The target is an SCP2 domain-containing protein from a Candidatus Lokiarchaeota archaeon, possibly a single domain of the full protein. Its sequence is: MVVELNMKENEKQNLYETFNAVIESIIKEKKGMKKYETLLNDFDARINMGLQISEDYYFWLNLVGKDGEFELSRGRLDECDLEIKAAPEDLMYFSNGENSVLHMVLKKNQFGDRKLRFSKGTTGYNLGLLLKLPKILVLD

The site is a mostly helical surface of hydrophobic, polar and acidic residues, with contributions from loops and a strand. The binder is a 115-residue nanobody, which starts as: QVQLQESGGGLVQPGGSLRLSCAASGSTSSINMYGWYRQPPGKQREWVATIFGDTLPFYADSVKGRFAISRDNAKNTVYLQMNDLKPEDTAVYYCNAWAGARPSWGQGTQVTVSS

Here is the predicted structure of the unmutated complex.
């Protein structure tokens, strides 16, 4: 049993529901656009998303895309193709298109870490996935 | 569509306090997150505080321990309690509210901290 510090269960559920609503909204909008059709249908990846709650505590979500379907779930997958880390509010502003990738990787959050950090997943380096993910999860 | 109206700004001396309010109307049941931002004179708008759901707040380093964000769901209102105010807190303060991926923004309220 893992005791998660700094979050109550209702806080965890609220945060998950917030990001699920955001991601569903973005995917729905892009499914209506011809230029994203092949990208969305061919996306096949498992992404761990560490939401930074404090200097040393992350709340984990995972996004699984396959066959044009996308599912956000709570938890950190043991096997994944990419991991990202960000404070929740910074990831919201990245997803809505207000903060550029450059801003996110150069500027620091309130905890002294870069606003967006990437690491390879358990399946190794995936440059194609690094290039595709913003196209899927960031509003135009 | 969500509409937001800020209030509670004004002139205050250093060390003083103000409470800002942001009343939400319209389709408010889907709001998952509120934020407060400020735009100091001649600078870009900057993040101040965020509340996810009812109870999970985050703060910029410059305001931690002095500001508190809270929400009253019965009134569809989010608050920013600002204590120990400093001249560098002078700004137009804006609230926003998120339903899905797009925020709605308020019009702003002026806070001036001057000795």
């Amino acid at each position: 049993m893992v005791v998660e510090l700094n979050m109550k269960e209702n806080e965890k559920q609220n945060l998950y529901e917030t990001f699920n609503a955001v991601i569903e909204s973005i995917i729905k909008e892009k499914k209506g656009m011809k230029k994203y059709e092949t990208l969305l249908n061919d996306f096949d990846a498992r992404i761990n998303m560490g939401l930074q709650i404090s200097e040393d505590y992350y709340f984990w979500l995972n996004l699984v895309g396959k066959d044009g379907e996308f599912e956000l779930s709570r938890g950190r997958l043991d096997e994944c193709d990419l991991e990202i880390k960000a404070a929740p509010e910074d990831l919201m502003y990245f997803s809505n298109g207000e903060n550029s990738v450059l801003h996110m990787v150069l500027k620091k959050n309130q905890f002294g870490d870069r606003k967006l950090r990437f690491s390879k997943g358990t399946t190794g380096y995936n440059l194609g996935l690094l290039l595709k993910l913003p196209k899927i999860l960031v509003l135009d | 569509q969500v509409q937001l109206q800020e209030s509670g700004g004004g002139l205050v001396q250093p060390g003083g306090s103000l409470r800002l309010s942001c009343a939400a109307s319209g389709s408010t049941s889907s709001i998952n997150m509120y934020g407060w931002y400020r735009q100091p004179p001649g600078k870009q708008r900057e993040w101040v505080a965020t509340i996810f759901g009812d109870t999970l707040p985050f703060y910029a380093d410059s305001v931690k321990g002095r500001f508190a964000i809270s929400r009253d769901n019965a009134k569809n209102t989010v608050y920013l309690q600002m204590n120990d105010l400093k001249p560098e807190d002078t700004a137009v303060y804006y609230c926003n509210a998120w339903a899905g991926a797009r925020p709605s923004w308020g019009q702003g309220t002026q806070v001036t901290v001057s000795s």

All structures and binding effects here are predictions from modelled interfaces, not measurements. Residues are numbered sequentially along each chain, without an antibody scheme. Substitutions are always in the binder, and each variant is compared with the baseline, the best design so far.

Asp54Asn changes a CDR2 residue that grazes target Asn14. Predicted binding after the substitution is reduced. The asparagine sits just as loosely against Asn14, so the contacts do not explain the loss.

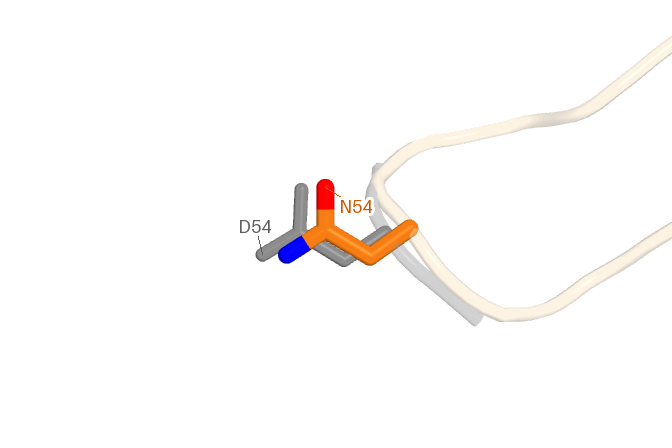
Asp54Asn, with the old side chain gray and the new one orange; target residues, blue in close-ups, are too distant to appear here. These views use one predicted model apiece and draw its polar contacts as dashes; a bond that most other predictions lack is treated as absent in the text.

Asn32Val, Phe52Tyr and Asp54Asn come together. On the target, CDR1's Asn32 rests on Thr18, CDR2's Phe52 lies against Leu15, Thr18, Pro88 and Glu89, and Asp54 grazes Asn14. The computed consequence is stronger binding, and all three enter the baseline. Tyr52 hydrogen-bonds to the backbone of target Glu89, Val32 adds a backbone hydrogen bond to target Thr18, and binder Thr55 now bonds to target Asn14. These bonds may account for the gain, though this variant cannot apportion the credit.

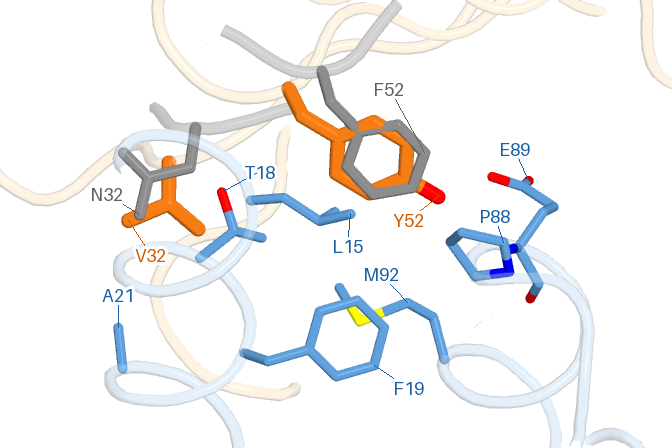
Phe52Tyr and Asn32Val among target residues including Leu15, Thr18, Pro88 and Glu89.

Consider Tyr52Val, Thr55Val and Tyr59Phe, all in CDR2. The old residues respectively bond to target Glu89, bond to target Asn14 and brush target Gln110. The combination badly hurts predicted binding. No reliable bound structure emerges, plausibly because a large ring and two hydrogen-bonding hydroxyls go at once.

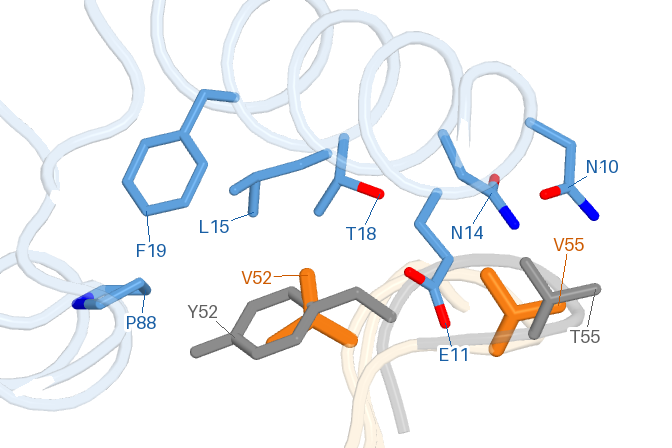
Tyr52Val and Thr55Val near target Asn14, Leu15, Thr18 and Pro88.

Ser30Gly alters a CDR1 residue with no lasting target contact, while Trp98Val replaces a CDR3 ring lying against target Met92, Tyr93 and Asn96. What the pair does to modelled binding is strengthen it, and both are carried forward. Val98 only skims target Val22 and Asn96, but binder Ala101 gains a backbone hydrogen bond to that asparagine and binder Pro103 settles against it. Binder Tyr52 gains a backbone bond to target Asn14, while the bonds to target Thr18 and Tyr93 disappear. Less bulk may let CDR3 sit closer, although Gly30 could also contribute.

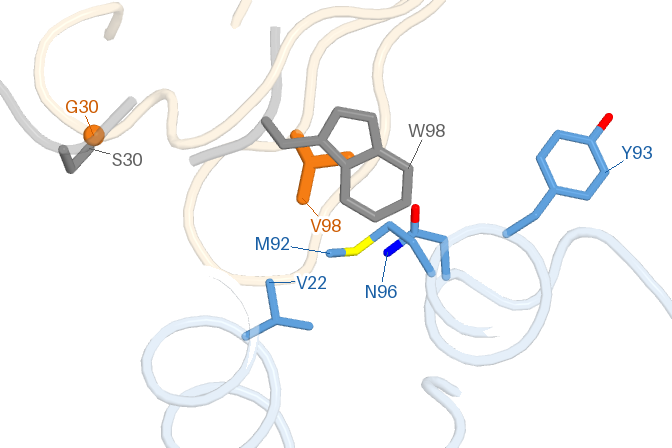
Trp98Val and Ser30Gly, with target Val22, Met92, Tyr93 and Asn96.

Gly100Trp changes a CDR3 glycine in light contact with target Val22 and Ser25. It is predicted to weaken binding greatly. The binder no longer has a well-defined placement, suggesting that the ring lacks room or that the loop needs glycine's backbone freedom.

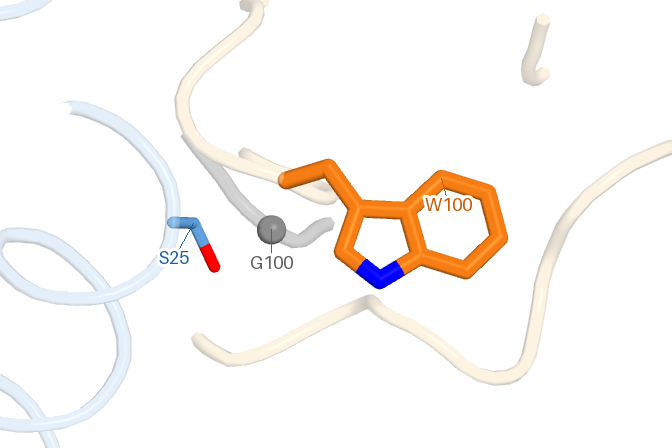
Gly100Trp beside target Ser25.

Val98Tyr is paired with Arg102Trp in CDR3. Val98 skims target Val22 and Asn96, while Arg102 forms a salt bridge with target Glu29 and leans on target Leu139. The expected effect is that binding gets much weaker. Tyr98 hydrogen-bonds to target Asn96, and Trp102 covers target Ser25, Glu29 and Leu139. However, the Glu29 salt bridge is gone, as is the backbone bond from binder Ala101 to target Asn96. New contacts, here and elsewhere, apparently fail to compensate.

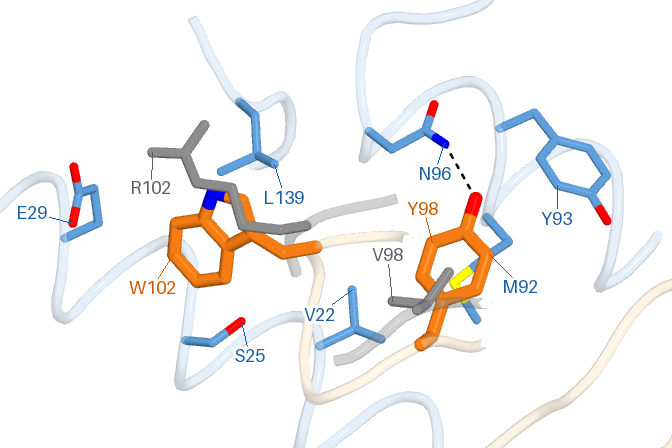
Arg102Trp and Val98Tyr, with target Glu29, Met92, Asn96 and Leu139.

Gly53Ser and Tyr59Met alter CDR2, where Gly53 lightly touches target Asn14 and Thr18, and Tyr59 brushes target Gln110. Computed binding after these substitutions is sharply reduced. The complex is too uncertain to read, and either change could be responsible.

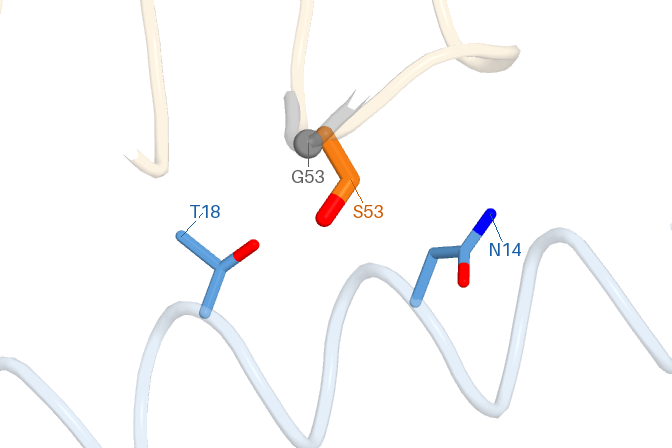
Gly53Ser next to target Asn14 and Thr18.

Gly53Val changes only that glycine beside target Asn14 and Thr18. The predicted consequence is much weaker binding. Again there is no dependable bound arrangement. Both this and the serine result fit a position with little room, or a turn that needs glycine.

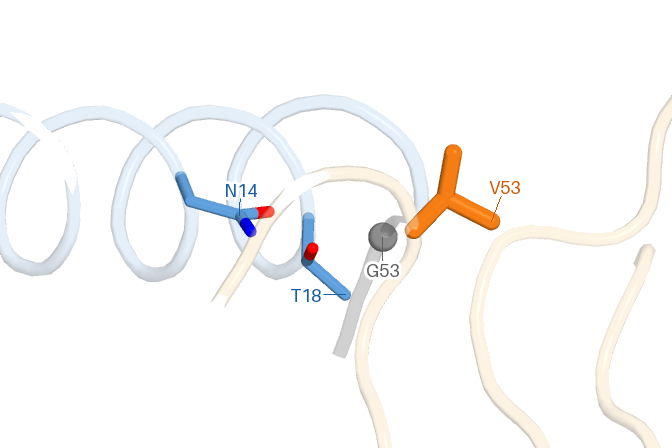
Gly53Val laid onto the earlier design's pose, with target Asn14 and Thr18.

Take Ala101Ile, at a CDR3 alanine that nestles against target Ile26 and Leu139 and makes backbone hydrogen bonds to target Ser25 and Asn96. It severely hurts modelled binding. The binder's position becomes uncertain. Although the neighbours are hydrophobic, a branched side chain probably pushes the backbone away from its bonding partners.

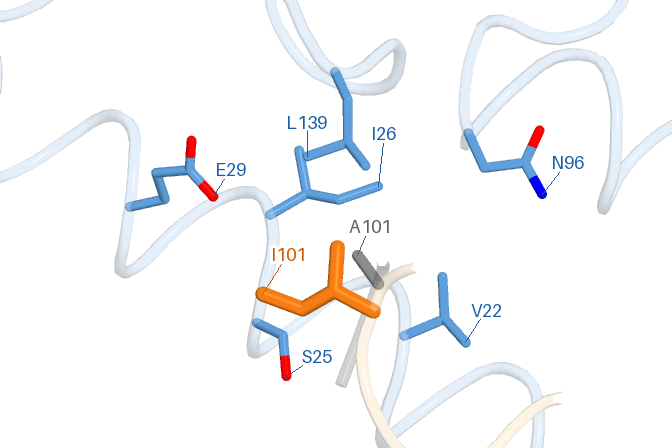
Ala101Ile among target Ser25, Ile26, Asn96 and Leu139.

Met33Trp, Asn54Arg and Leu56Thr span CDR1 and CDR2. On the target, Met33 touches Met92, Asn54 grazes Asn14, and Leu56 rests on Glu11 and Leu15. What the trio does to predicted binding is weaken it greatly. With no trustworthy complex to inspect, added bulk at 33, new charge at 54 and lost hydrophobic contact at 56 all remain possible causes.

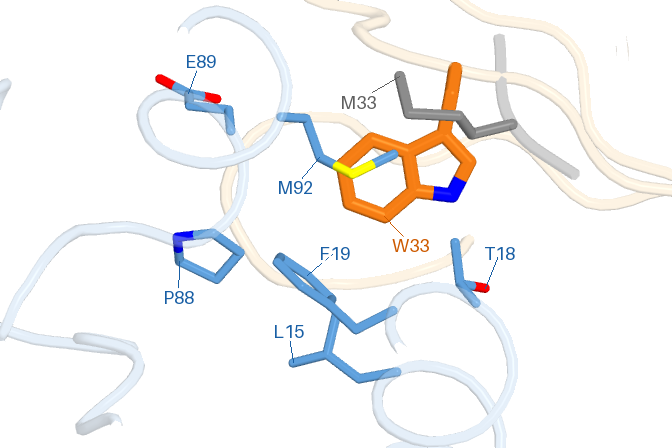
Met33Trp near target Thr18, Phe19, Glu89 and Met92.

Arg102His replaces the arginine that pairs with target Glu29 and leans on target Leu139. It is predicted to leave binding about the same, and the baseline keeps arginine. Histidine touches both partners and hydrogen-bonds to Glu29, which may stand in for the salt bridge.

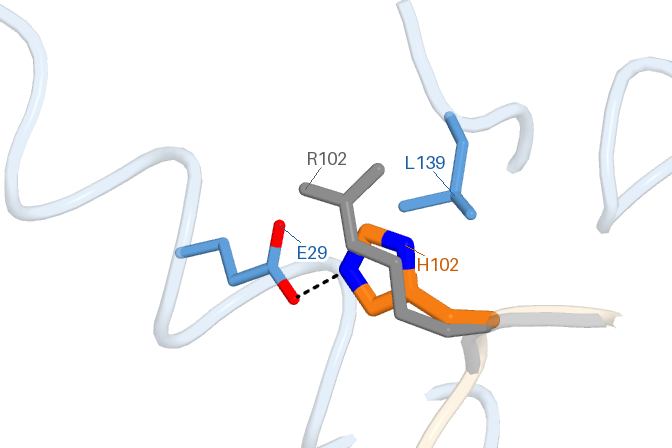
Arg102His with target Glu29 and Leu139.

Tyr52Phe removes the hydroxyl that bonds to the backbone of target Glu89, from a ring lying on target Leu15, Thr18 and Pro88. The expected effect is that binding gets far weaker. Phenylalanine keeps the packing and adds target Phe19, but the hydrogen bond is lost, along with both backbone bonds of binder Ala101. The hydroxyl therefore seems to help position the whole binder, and may have contributed to the gain when Tyr52 first came in.

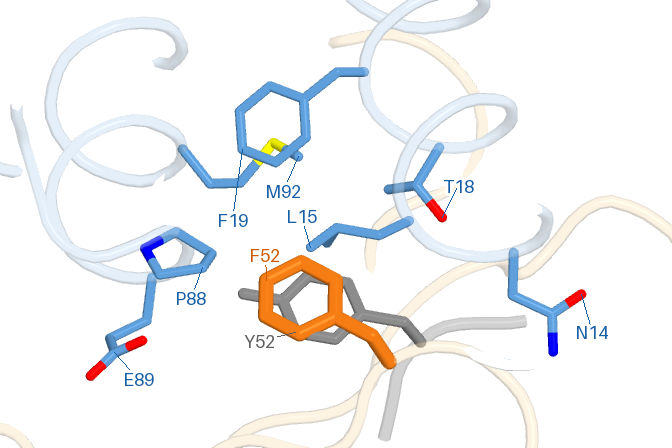
Tyr52Phe among target Leu15, Thr18, Phe19, Pro88 and Glu89.

Tyr52Glu, Val98Gln and Ala101Asn change that same tyrosine, the valine near target Val22 and Asn96, and the alanine against target Ile26 and Leu139. Modelled binding afterwards is greatly reduced. No convincing complex forms. Polar groups may suit these largely hydrophobic patches poorly, and Glu52 could repel target Glu89.

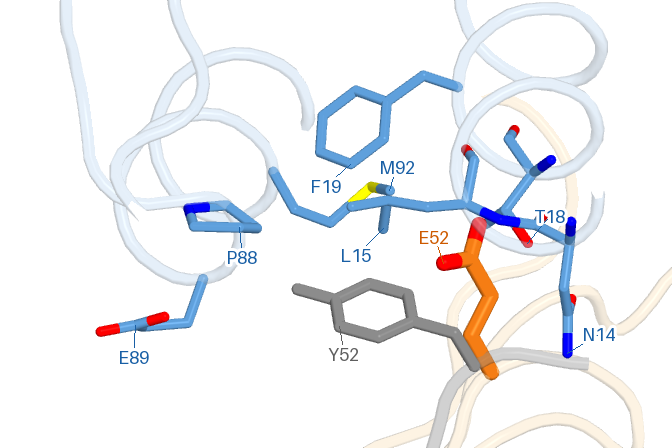
Tyr52Glu laid onto the earlier design's pose, with target Leu15, Thr18, Pro88 and Glu89.

Thr50Ala, Gly100Lys and Arg102Met replace a CDR2 threonine just touching target Glu89, the glycine near target Val22 and Ser25, and the arginine paired with target Glu29. The computed consequence is much weaker binding. The bound orientation is unresolved. Crowding at 100 and the loss of a polar partner for Glu29 are both plausible reasons.

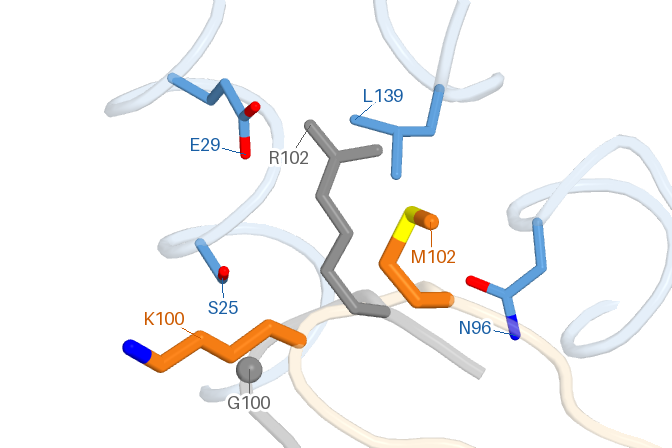
Arg102Met and Gly100Lys, with target Ser25, Glu29, Asn96 and Leu139.

Consider Val32Pro, Leu56Phe and Gly100Trp. On the target, Val32 rests on Thr18, Leu56 meets Glu11 and Leu15, and Gly100 skims Val22 and Ser25. The set badly hurts predicted binding. The binder cannot be placed reliably, but since Gly100Trp does that alone, little can be inferred about the other two.

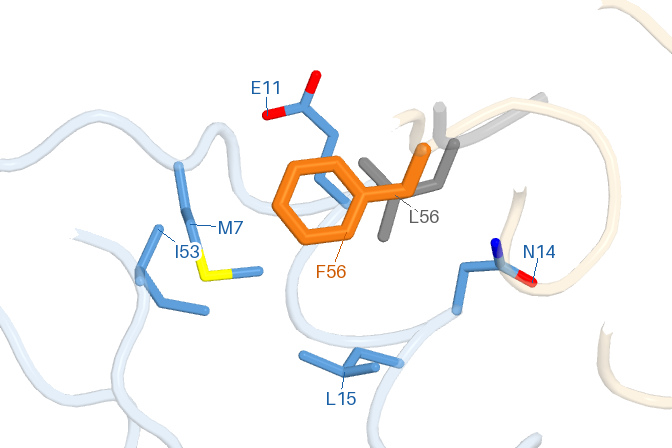
Leu56Phe near target Met7, Glu11, Leu15 and Ile53.

Arg102Asn exchanges the arginine at target Glu29 and Leu139 for a neutral amide. What it does to computed binding is weaken it drastically. No clear binding mode remains. Given that histidine is tolerated, charge alone is an unlikely explanation, and asparagine may be too small to engage both partners.

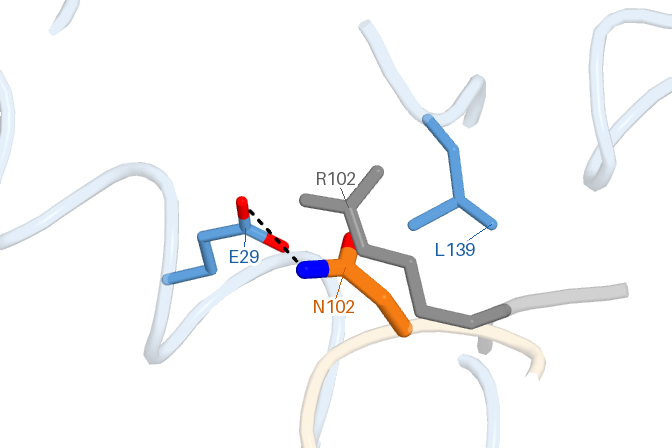
Arg102Asn with target Glu29 and Leu139.

Ala101Pro changes the alanine that touches target Ile26 and Leu139 and bonds to target Ser25 and Asn96. It is predicted to weaken binding greatly. Proline lies against target Ser25, Ile26 and Leu139 but makes neither hydrogen bond, and binder Tyr52 loses its bond to target Asn14. Proline's missing amide hydrogen and constrained backbone are likely causes, and like isoleucine it adds bulk.

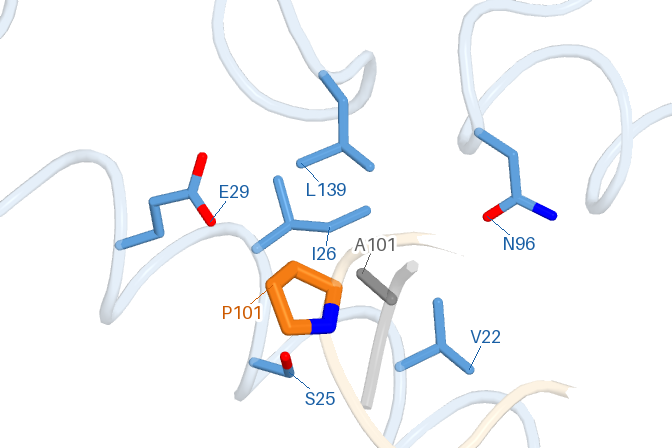
Ala101Pro among target Ser25, Ile26, Asn96 and Leu139.

Phe58Leu replaces a CDR2 ring resting on target Ile53 and Pro88. The expected effect is that binding gets stronger, and this variant becomes the baseline. Leucine keeps both contacts, while binder Leu56 reaches target Met7 and binder Met33 reaches target Thr18. The smaller side chain may let its neighbours fit more closely, even though binder Tyr52 gives up its backbone bond to target Asn14.

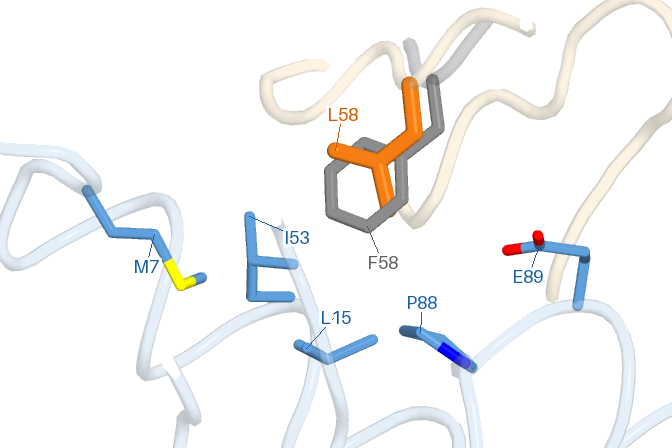
Phe58Leu with target Met7, Leu15, Ile53, Pro88 and Glu89.

The best design overall carries Ser30Gly, Asn32Val, Phe52Tyr, Asp54Asn, Phe58Leu and Trp98Val. It is predicted to bind far better than the start, with a confidently modelled interface. Its sequence is: QVQLQESGGGLVQPGGSLRLSCAASGSTSGIVMYGWYRQPPGKQREWVATIYGNTLPLYADSVKGRFAISRDNAKNTVYLQMNDLKPEDTAVYYCNAVAGARPSWGQGTQVTVSS

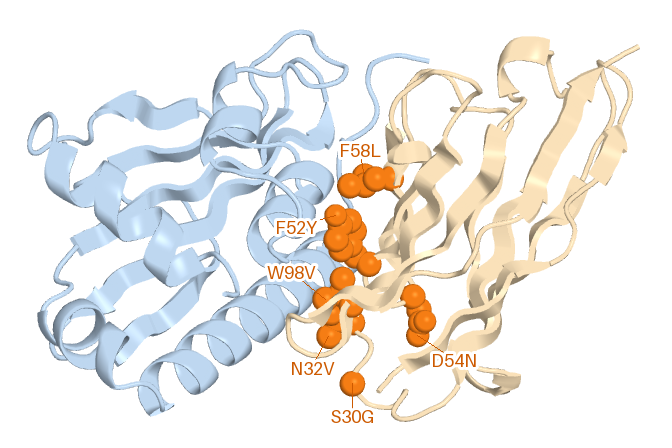
The whole final complex, with the target pale blue, the binder pale orange and side chains that differ from the start as orange spheres.

Against this target, the predictions favor a tyrosine at binder position 52, with its ring on target Leu15, Thr18 and Pro88 and its hydroxyl bonded to the backbone of target Glu89. Around it sit medium-sized hydrophobic residues at 32, 33, 56 and 58, although only leucine at 58 is supported by a single substitution. Binder Thr55 bonds to target Asn14. Framework residues Tyr37, Trp47, Asp61 and Trp105, none of them varied, extend the interface over target Glu89, Tyr93, Glu98 and Gln110.

In CDR3, the predictions favor compact residues: glycine at 100, alanine at 101 with its backbone free to bond to target Asn96, and probably valine at 98. Position 102 does best with a hydrogen-bond donor large enough to reach both target Glu29 and Leu139, as arginine and histidine do. The changes to avoid are removing the hydroxyl at 52, adding bulk to the glycines at 53 and 100, placing a branched residue or proline at 101, and shortening 102 to asparagine.